Student: The target is a DUF7669 domain-containing protein from an unclassified Deinococcus, possibly just one domain of it: MTYRDEILDVVRDLVRDRPTRQFTLAEVIVEMQERGSACKIPTINTYVSSMMCVNAPRHRRKQYADFERVGPGQYRLL

The starting minibinder is: MRYFVRITVHDAPSEDIRELFDFVIAQAPDAGLRLYEVSLERNVIELDAENNVYDQEGLKELYEQMADLFELDVTVEVRQL

In silico complex, binder last:
Amino acid sequence: MTYRDEILDVVRDLVRDRPTRQFTLAEVIVEMQERGSACKIPTINTYVSSMMCVNAPRHRRKQYADFERVGPGQYRLL
Amino acid sequence: MRYFVRITVHDAPSEDIRELFDFVIAQAPDAGLRLYEVSLERNVIELDAENNVYDQEGLKELYEQMADLFELDVTVEVRQL
């Protein structure tokens, strides 16, 4: 299981009952830690805010359309 | 705790450095940091942090990972204020 897969599992659970499908980076970090994930906080940030975010500023690594940034630290599951 | 972060980019074209710095600036609020100074002449960007989500090693790791997204070689210095 990749870190991306792990983060997706957490986000799906967080937003399961949310009509807006929105979550915060802080919520993902807390839940990942509660699940005993080996993924470090800086890595969670980097994945959620860049590689997994469709409207992140451009970079040179692979970019997935998992989330959309809707405000500071605030994201929506696509 | 408050931290000061300095990122120095090594051996890179100016446009690549600008792209990284633009990214760092855009993502700073998500990391609980704010821009302190940018110098393209010195290839340096500096930020300070008032949040306590990261320790010194965490901030160093964060910005090293950001630089890796751009395939740039950097030195990240973190000081506790």
């Amino acid at each position: 299981m990749t870190y991306r897969d792990e983060i997706l599992d957490v986000v799906r659970d967080l937003v399961r009952d949310r009509p807006t499908r929105q979550f915060t980076l802080a919520e993902v970090i807390v839940e990942m830690q509660e699940r005993g994930s080996a993924c470090k906080i800086p890595t969670i940030n980097t994945y959620v805010s860049s590689m997994m975010c469709v409207n992140a500023p451009r970079h040179r690594r692979k970019q997935y359309a998992d989330f959309e940034r809707v405000g500071p630290g605030q994201y929506r599951l696509l | 705790m408050r931290y000061f972060v300095r990122i120095t980019v090594h051996d890179a074209p100016s446009e690549d450095i600008r792209e990284l710095f633009d990214f760092v600036i855009a993502q700073a609020p998500d990391a609980g940091l704010r821009l302190y100074e940018v110098s393209l002449e010195r290839n340096v960007i500096e930020l300070d942090a008032e949040n306590n989500v990261y320790d010194q090693e965490g901030l160093k790791e964060l910005y090293e990972q950001m630089a890796d997204l751009f395939e740039l070689d950097v030195t990240v210095e973190v000081r506790q204020l």

Tutor: All structures and changes in binding here are computed predictions, unconfirmed by measurement.

Student: Does the binder's Y54->F variant still hold onto the target as well as before?

Tutor: Yes, about as well, by prediction. In a binder loop, Y54 rests against target I41 and P42 and hydrogen-bonds to N45. Phenylalanine lacks the hydroxyl but contacts the same residues, so the bond seems dispensable. The starting design remains the parent, the best so far, on which each mutation is made.

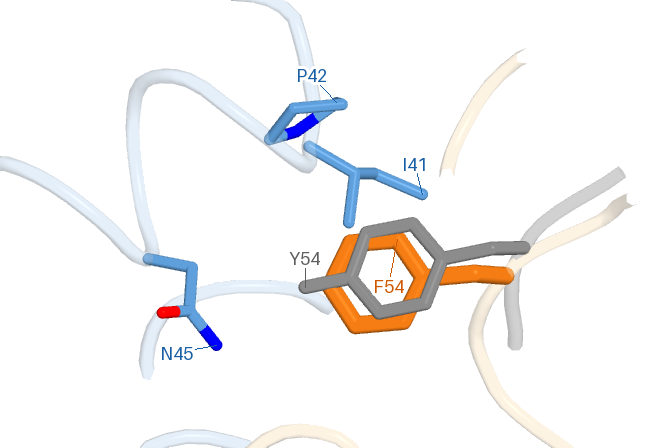
Y54->F beside target I41, P42 and N45, with the old side chain gray, the new one orange and target residues blue. Dashes in these pictures mark polar contacts in a single prediction; the text counts only contacts that most of the models share.

Student: Does D68->E strengthen or weaken the complex?

Tutor: It is predicted to do neither. On binder helix 2, D68 forms a salt bridge and a backbone hydrogen bond with target R61. The longer glutamate only grazes R61, a loss with no apparent cost. The parent stays.

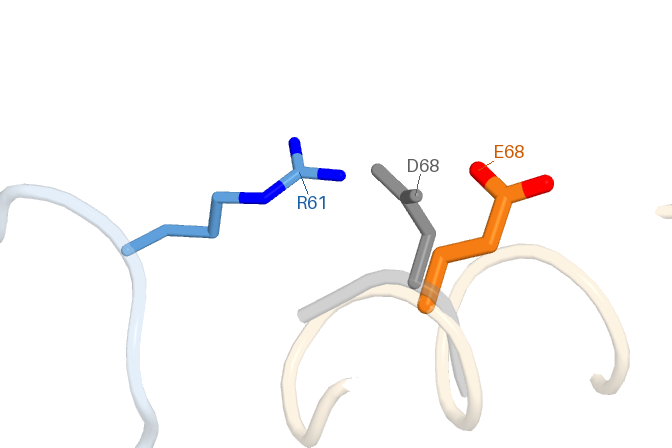
D68->E beside target R61.

Student: Is Y54->W with F70->V bad news for binding?

Tutor: Yes, predicted binding is far worse, and both are dropped. Y54 meets target I41, P42 and N45, while F70 on helix 2 lies against target R58 and H59. The variant cannot be placed reliably. Tryptophan may be too bulky or valine too small, but this round cannot separate them.

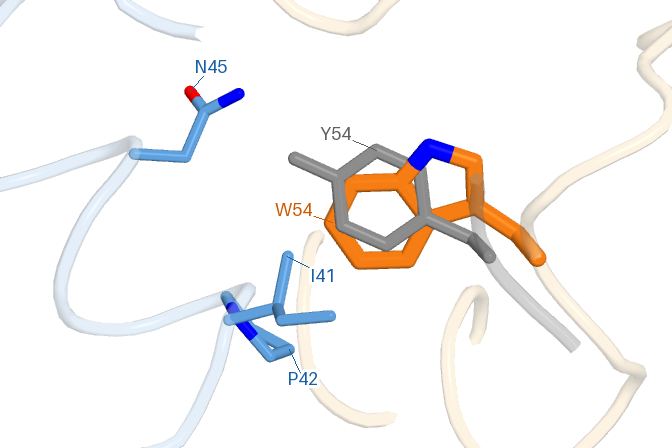
Y54->W beside target I41, P42 and N45.

Student: Does the E61->S variant hold on as well as the parent?

Tutor: Yes, about equally in the prediction, so the parent stays. This helix 2 position still touches target P42 but loses its salt bridge to K40, and binder Q65 loses its hydrogen bond to target T46. Neither bond appears essential.

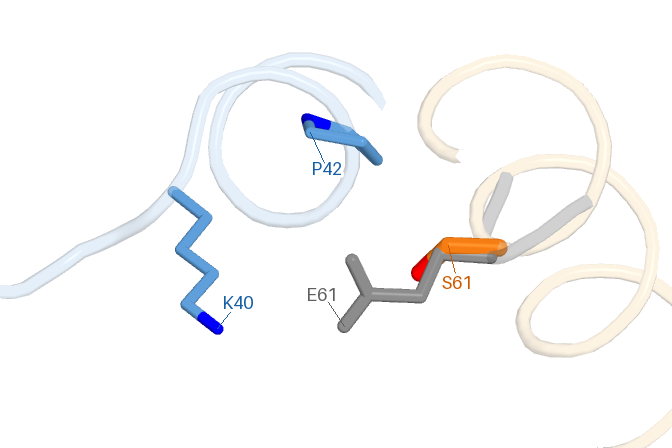
E61->S beside target K40 and P42.

Student: Do Y54->F and Q65->L together strengthen or weaken the complex?

Tutor: Neither, as modelled, and the parent is unchanged. F54 again contacts target I41, P42 and N45. On helix 2, Q65 hydrogen-bonds to target T43 and T46, whereas leucine leans on P42. Nonpolar contact may roughly repay the lost bonds.

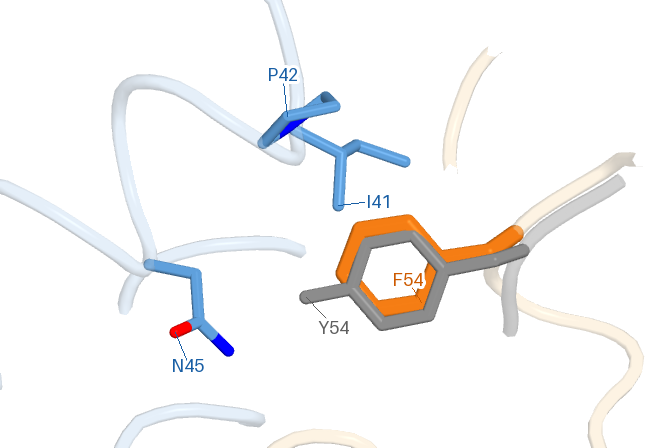
Y54->F beside target I41, P42 and N45.

Student: Is D16->E with F70->Y bad news?

Tutor: No, neither good nor bad for predicted binding, so neither is kept. On helix 1, E16 preserves aspartate's charge and its salt bridge to target R60. Y70 retains the ring's contacts with target R58 and H59 and adds a hydrogen bond to the R58 backbone, without evident benefit.

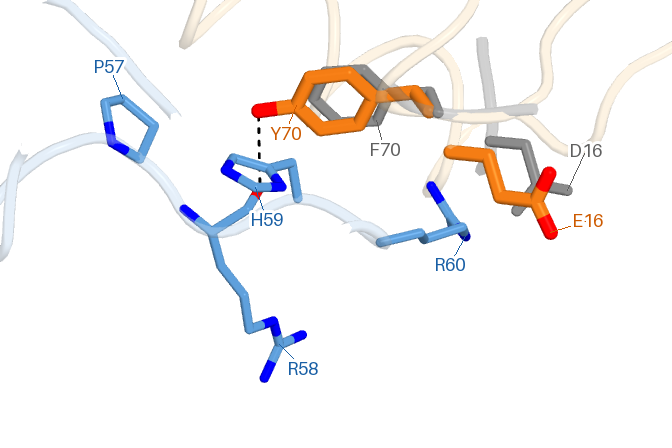
F70->Y and D16->E beside target P57, R58, H59 and R60.

Student: Does the binder hold on as well after Q65->F?

Tutor: No, it is expected to hold on far less well, and Q65 stays. Phenylalanine cannot replace glutamine's hydrogen bonds to target T43 and T46, and no trustworthy bound arrangement emerges. Since leucine is tolerated here, the ring's bulk or shape is the likelier problem.

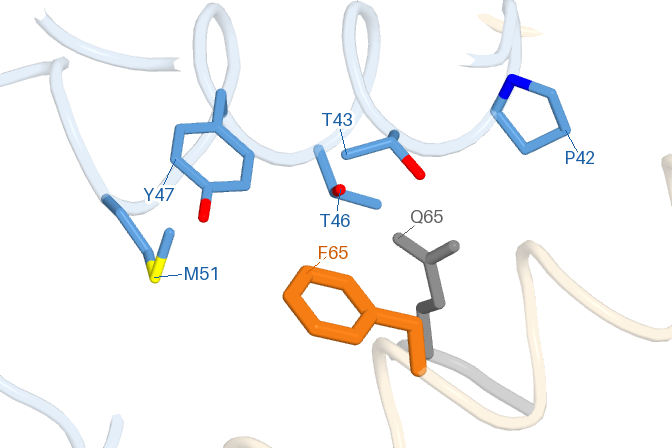
Q65->F beside target P42, T43, T46, Y47 and M51.

Student: Do E61->Q and E71->D strengthen or weaken the complex?

Tutor: They do neither in the prediction, and are set aside. Q61 still touches target P42 but loses the K40 salt bridge. In a binder loop, D71 forms a salt bridge with target R61, which E71 only brushes. Binder L69 also loses contact with target H59. Gains and losses may cancel.

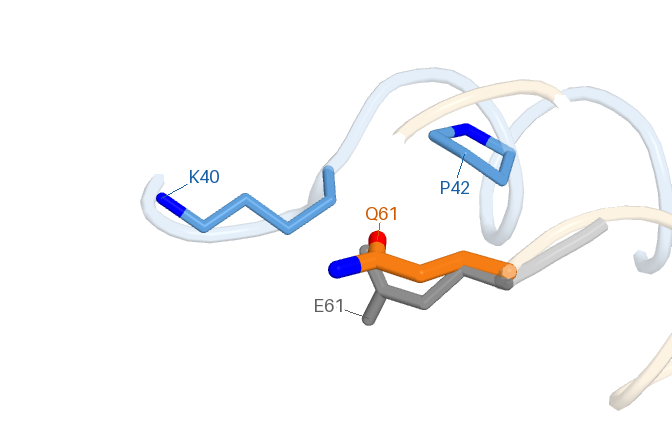
E61->Q beside target K40 and P42.

Student: Is D30->H bad news for binding?

Tutor: Yes, computed binding is weaker, so D30 stays. From helix 1, it forms a salt bridge with target R69 and hydrogen bonds with Y75 and the G73 backbone. The variant's placement is uncertain, but a larger, mostly neutral histidine probably cannot sustain that network.

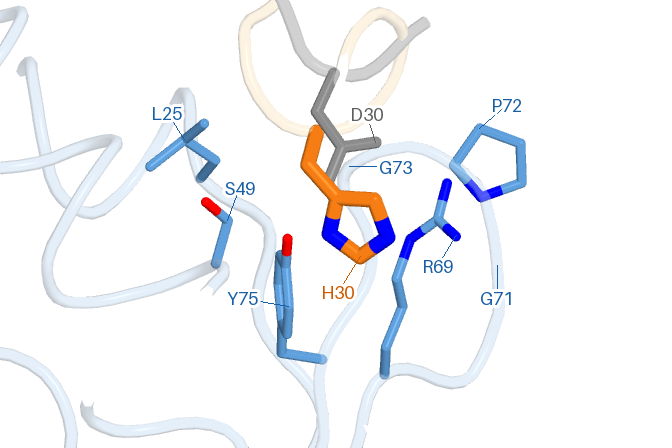
D30->H laid onto the parent's pose, near target R69, G73 and Y75.

Student: Does the M66->Y variant hold on as well as before?

Tutor: Yes, and even better by prediction, making it the new parent. M66 on helix 2 has no consistent target contact, while tyrosine hydrogen-bonds to target N45. Binder Q27 also gains hydrogen bonds to target S49 and contact with P57, so part of the benefit may be indirect.

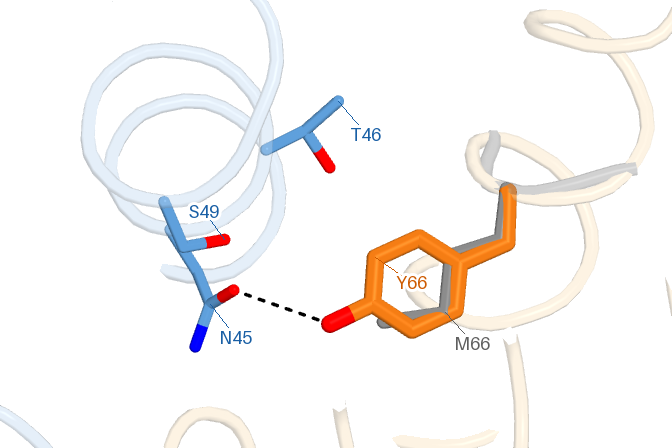
M66->Y beside target N45, T46 and S49.

Student: Does L62->F strengthen or weaken the complex?

Tutor: It greatly weakens the modelled complex and is discarded. L62 on helix 2 nestles against target P42 and N45. With phenylalanine the binder finds no dependable position, suggesting too little room for a ring.

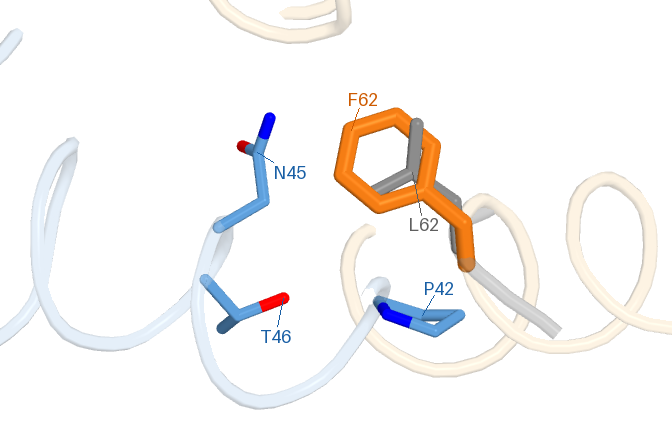
L62->F beside target P42, N45 and T46.

Student: Is E61->K with E71->K bad news?

Tutor: Yes, predicted binding falls, and the parent stays. In it, E61 touches target P42 and E71 now forms a salt bridge with target R61. Neither lysine makes a lasting contact, and the binder sits differently. Repulsion from target K40 and R61 is plausible, though neither mutation is tested alone.

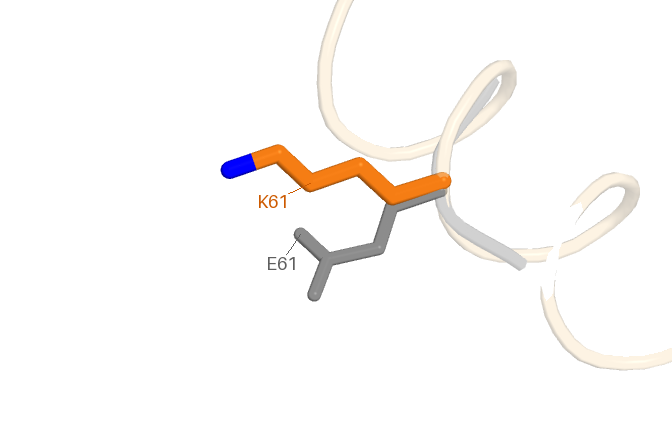
E61->K with the parent laid onto the new pose and no target residue close enough to draw.

Student: With V53->I and Q65->L, does the binder hold on as well?

Tutor: Yes, it is predicted to hold better, and both join the parent. Loop position 53 only skims target I41 either way. L65 trades hydrogen bonds with target T43 and T46 for nonpolar contact with P42, while still touching T43. Q65->L is neutral in its earlier pairing, so I53 or the presence of Y66 may matter.

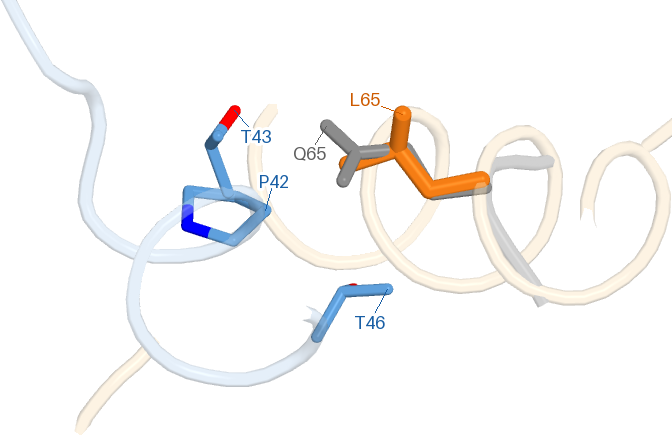
Q65->L beside target P42, T43 and T46.

Student: Does L65->F strengthen or weaken the complex?

Tutor: It weakens it sharply in the prediction, so L65 stays. Leucine lies against target P42 and T43, and the ring against T43, T46 and Y47. Those contacts alone don't explain the drop, but phenylalanine fares badly here in both parents, suggesting a poor fit.

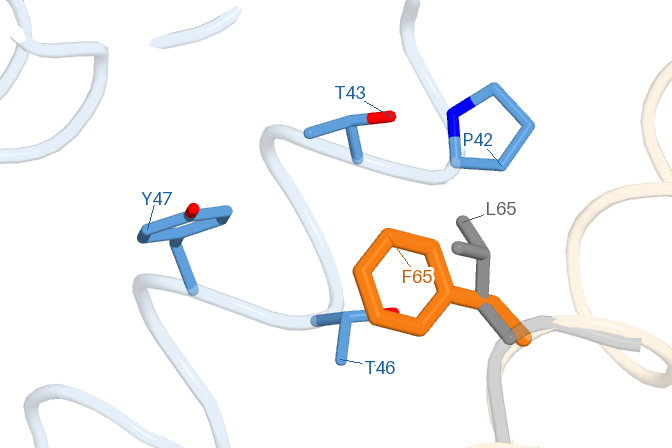
L65->F beside target P42, T43, T46 and Y47.

Student: Is F23->H bad news for binding?

Tutor: Yes, very bad by prediction, and F23 stays. Both rings touch target P57 from helix 1, and histidine adds a hydrogen bond to S50. Binder Y66 gains contact with target T46, but binder Q27 loses its links to target S49 and P57. The more polar ring may unsettle this patch.

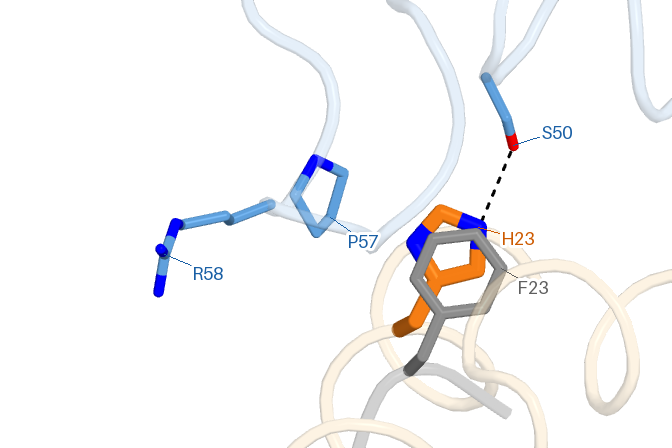
F23->H beside target S50, P57 and R58.

Student: Does the current parent hold on as well with Y54->F?

Tutor: Yes, and better, as computed, so F54 is carried forward. As before, it keeps contact with target I41 and P42 and replaces the N45 hydrogen bond with packing. That doesn't explain the different outcome. Perhaps binder Y66, able to bond to target N45, changes the hydroxyl's value.

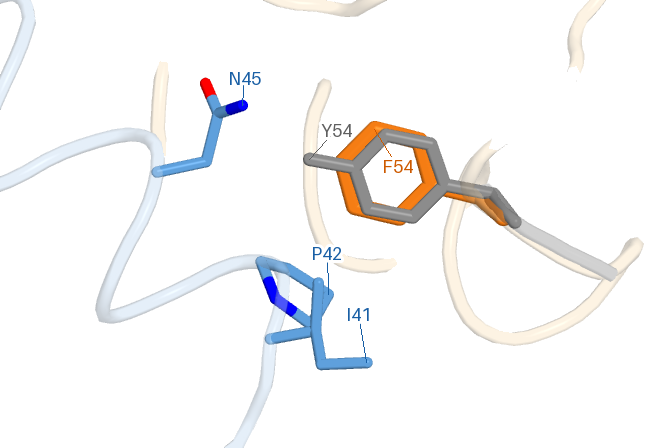
Y54->F beside target I41, P42 and N45.

Student: Do A31->I and F70->W strengthen or weaken the complex?

Tutor: They are predicted to weaken it greatly, and both are dropped. Position 31 on helix 1 hardly reaches target N45 either way. W70 keeps contact with target H59, and its backbone bonds to R60. Despite new contacts with target S49 and P72, binder E19 loses its salt bridge to target R60, and binder Q27 its hydrogen bonds to target S50 and the S49 backbone. Either larger residue might displace helix 1.

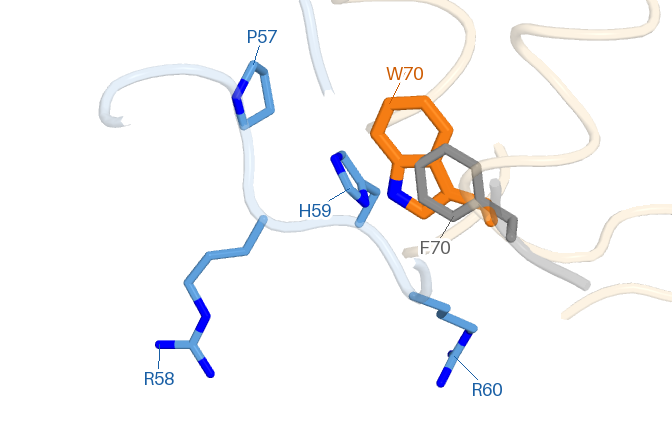
F70->W beside target P57, R58, H59 and R60.

Student: Is E37->N bad news for binding?

Tutor: No, it's good news in the prediction, and it joins the parent. Neither residue at this loop position consistently touches the target. Binder D30 gains contact with target P72 and G73, while binder L65 loses contact with target T43. The effect seems indirect, and its cause is unclear.

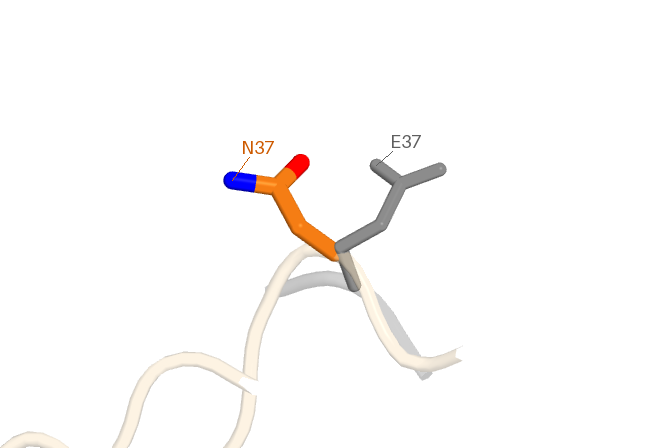
E37->N, with no target residue close enough to draw.

Student: Which design is best overall?

Tutor: The one carrying E37->N, V53->I, Y54->F, Q65->L and M66->Y, with a confidently modelled interface and far better predicted binding than the start: MRYFVRITVHDAPSEDIRELFDFVIAQAPDAGLRLYNVSLERNVIELDAENNIFDQEGLKELYELYADLFELDVTVEVRQL

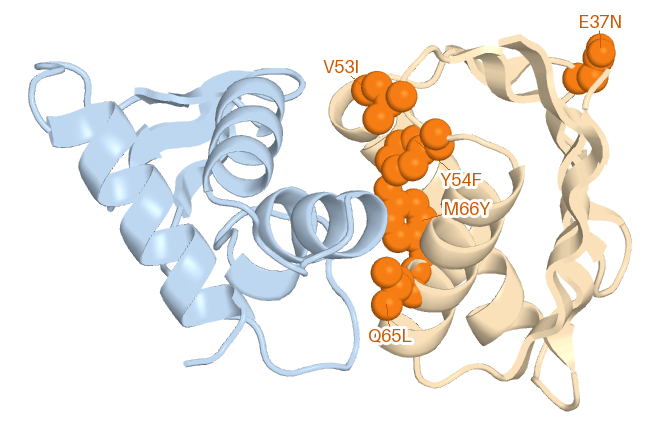
The final complex, with the target pale blue, the binder pale orange and side chains that differ from the start as orange spheres.

Student: What does this target want from a binder?

Tutor: The predictions favor acidic residues facing its basic ones: binder D16 and E19 at target R60, binder D68 and E71 at target R61, and binder D30 at target R69, G73 and Y75. Binder E61's salt bridge to target K40 appears optional.

They also favor closely fitting nonpolar side chains: binder F54, L62 and L65 around target P42, binder L69 and F70 against target H59, and binder F23 on target P57. Nearby, polar binder Q27 hydrogen-bonds to target S49 and S50. Tyrosine is favored at binder position 66, although its bond to target N45 is not a steady feature of the final complex.

On the binder, they argue against phenylalanine at 62 or 65 and histidine at 23 or 30. Lysines at 61 and 71, W54 with V70, and I31 with W70 are also disfavored, though only as pairs.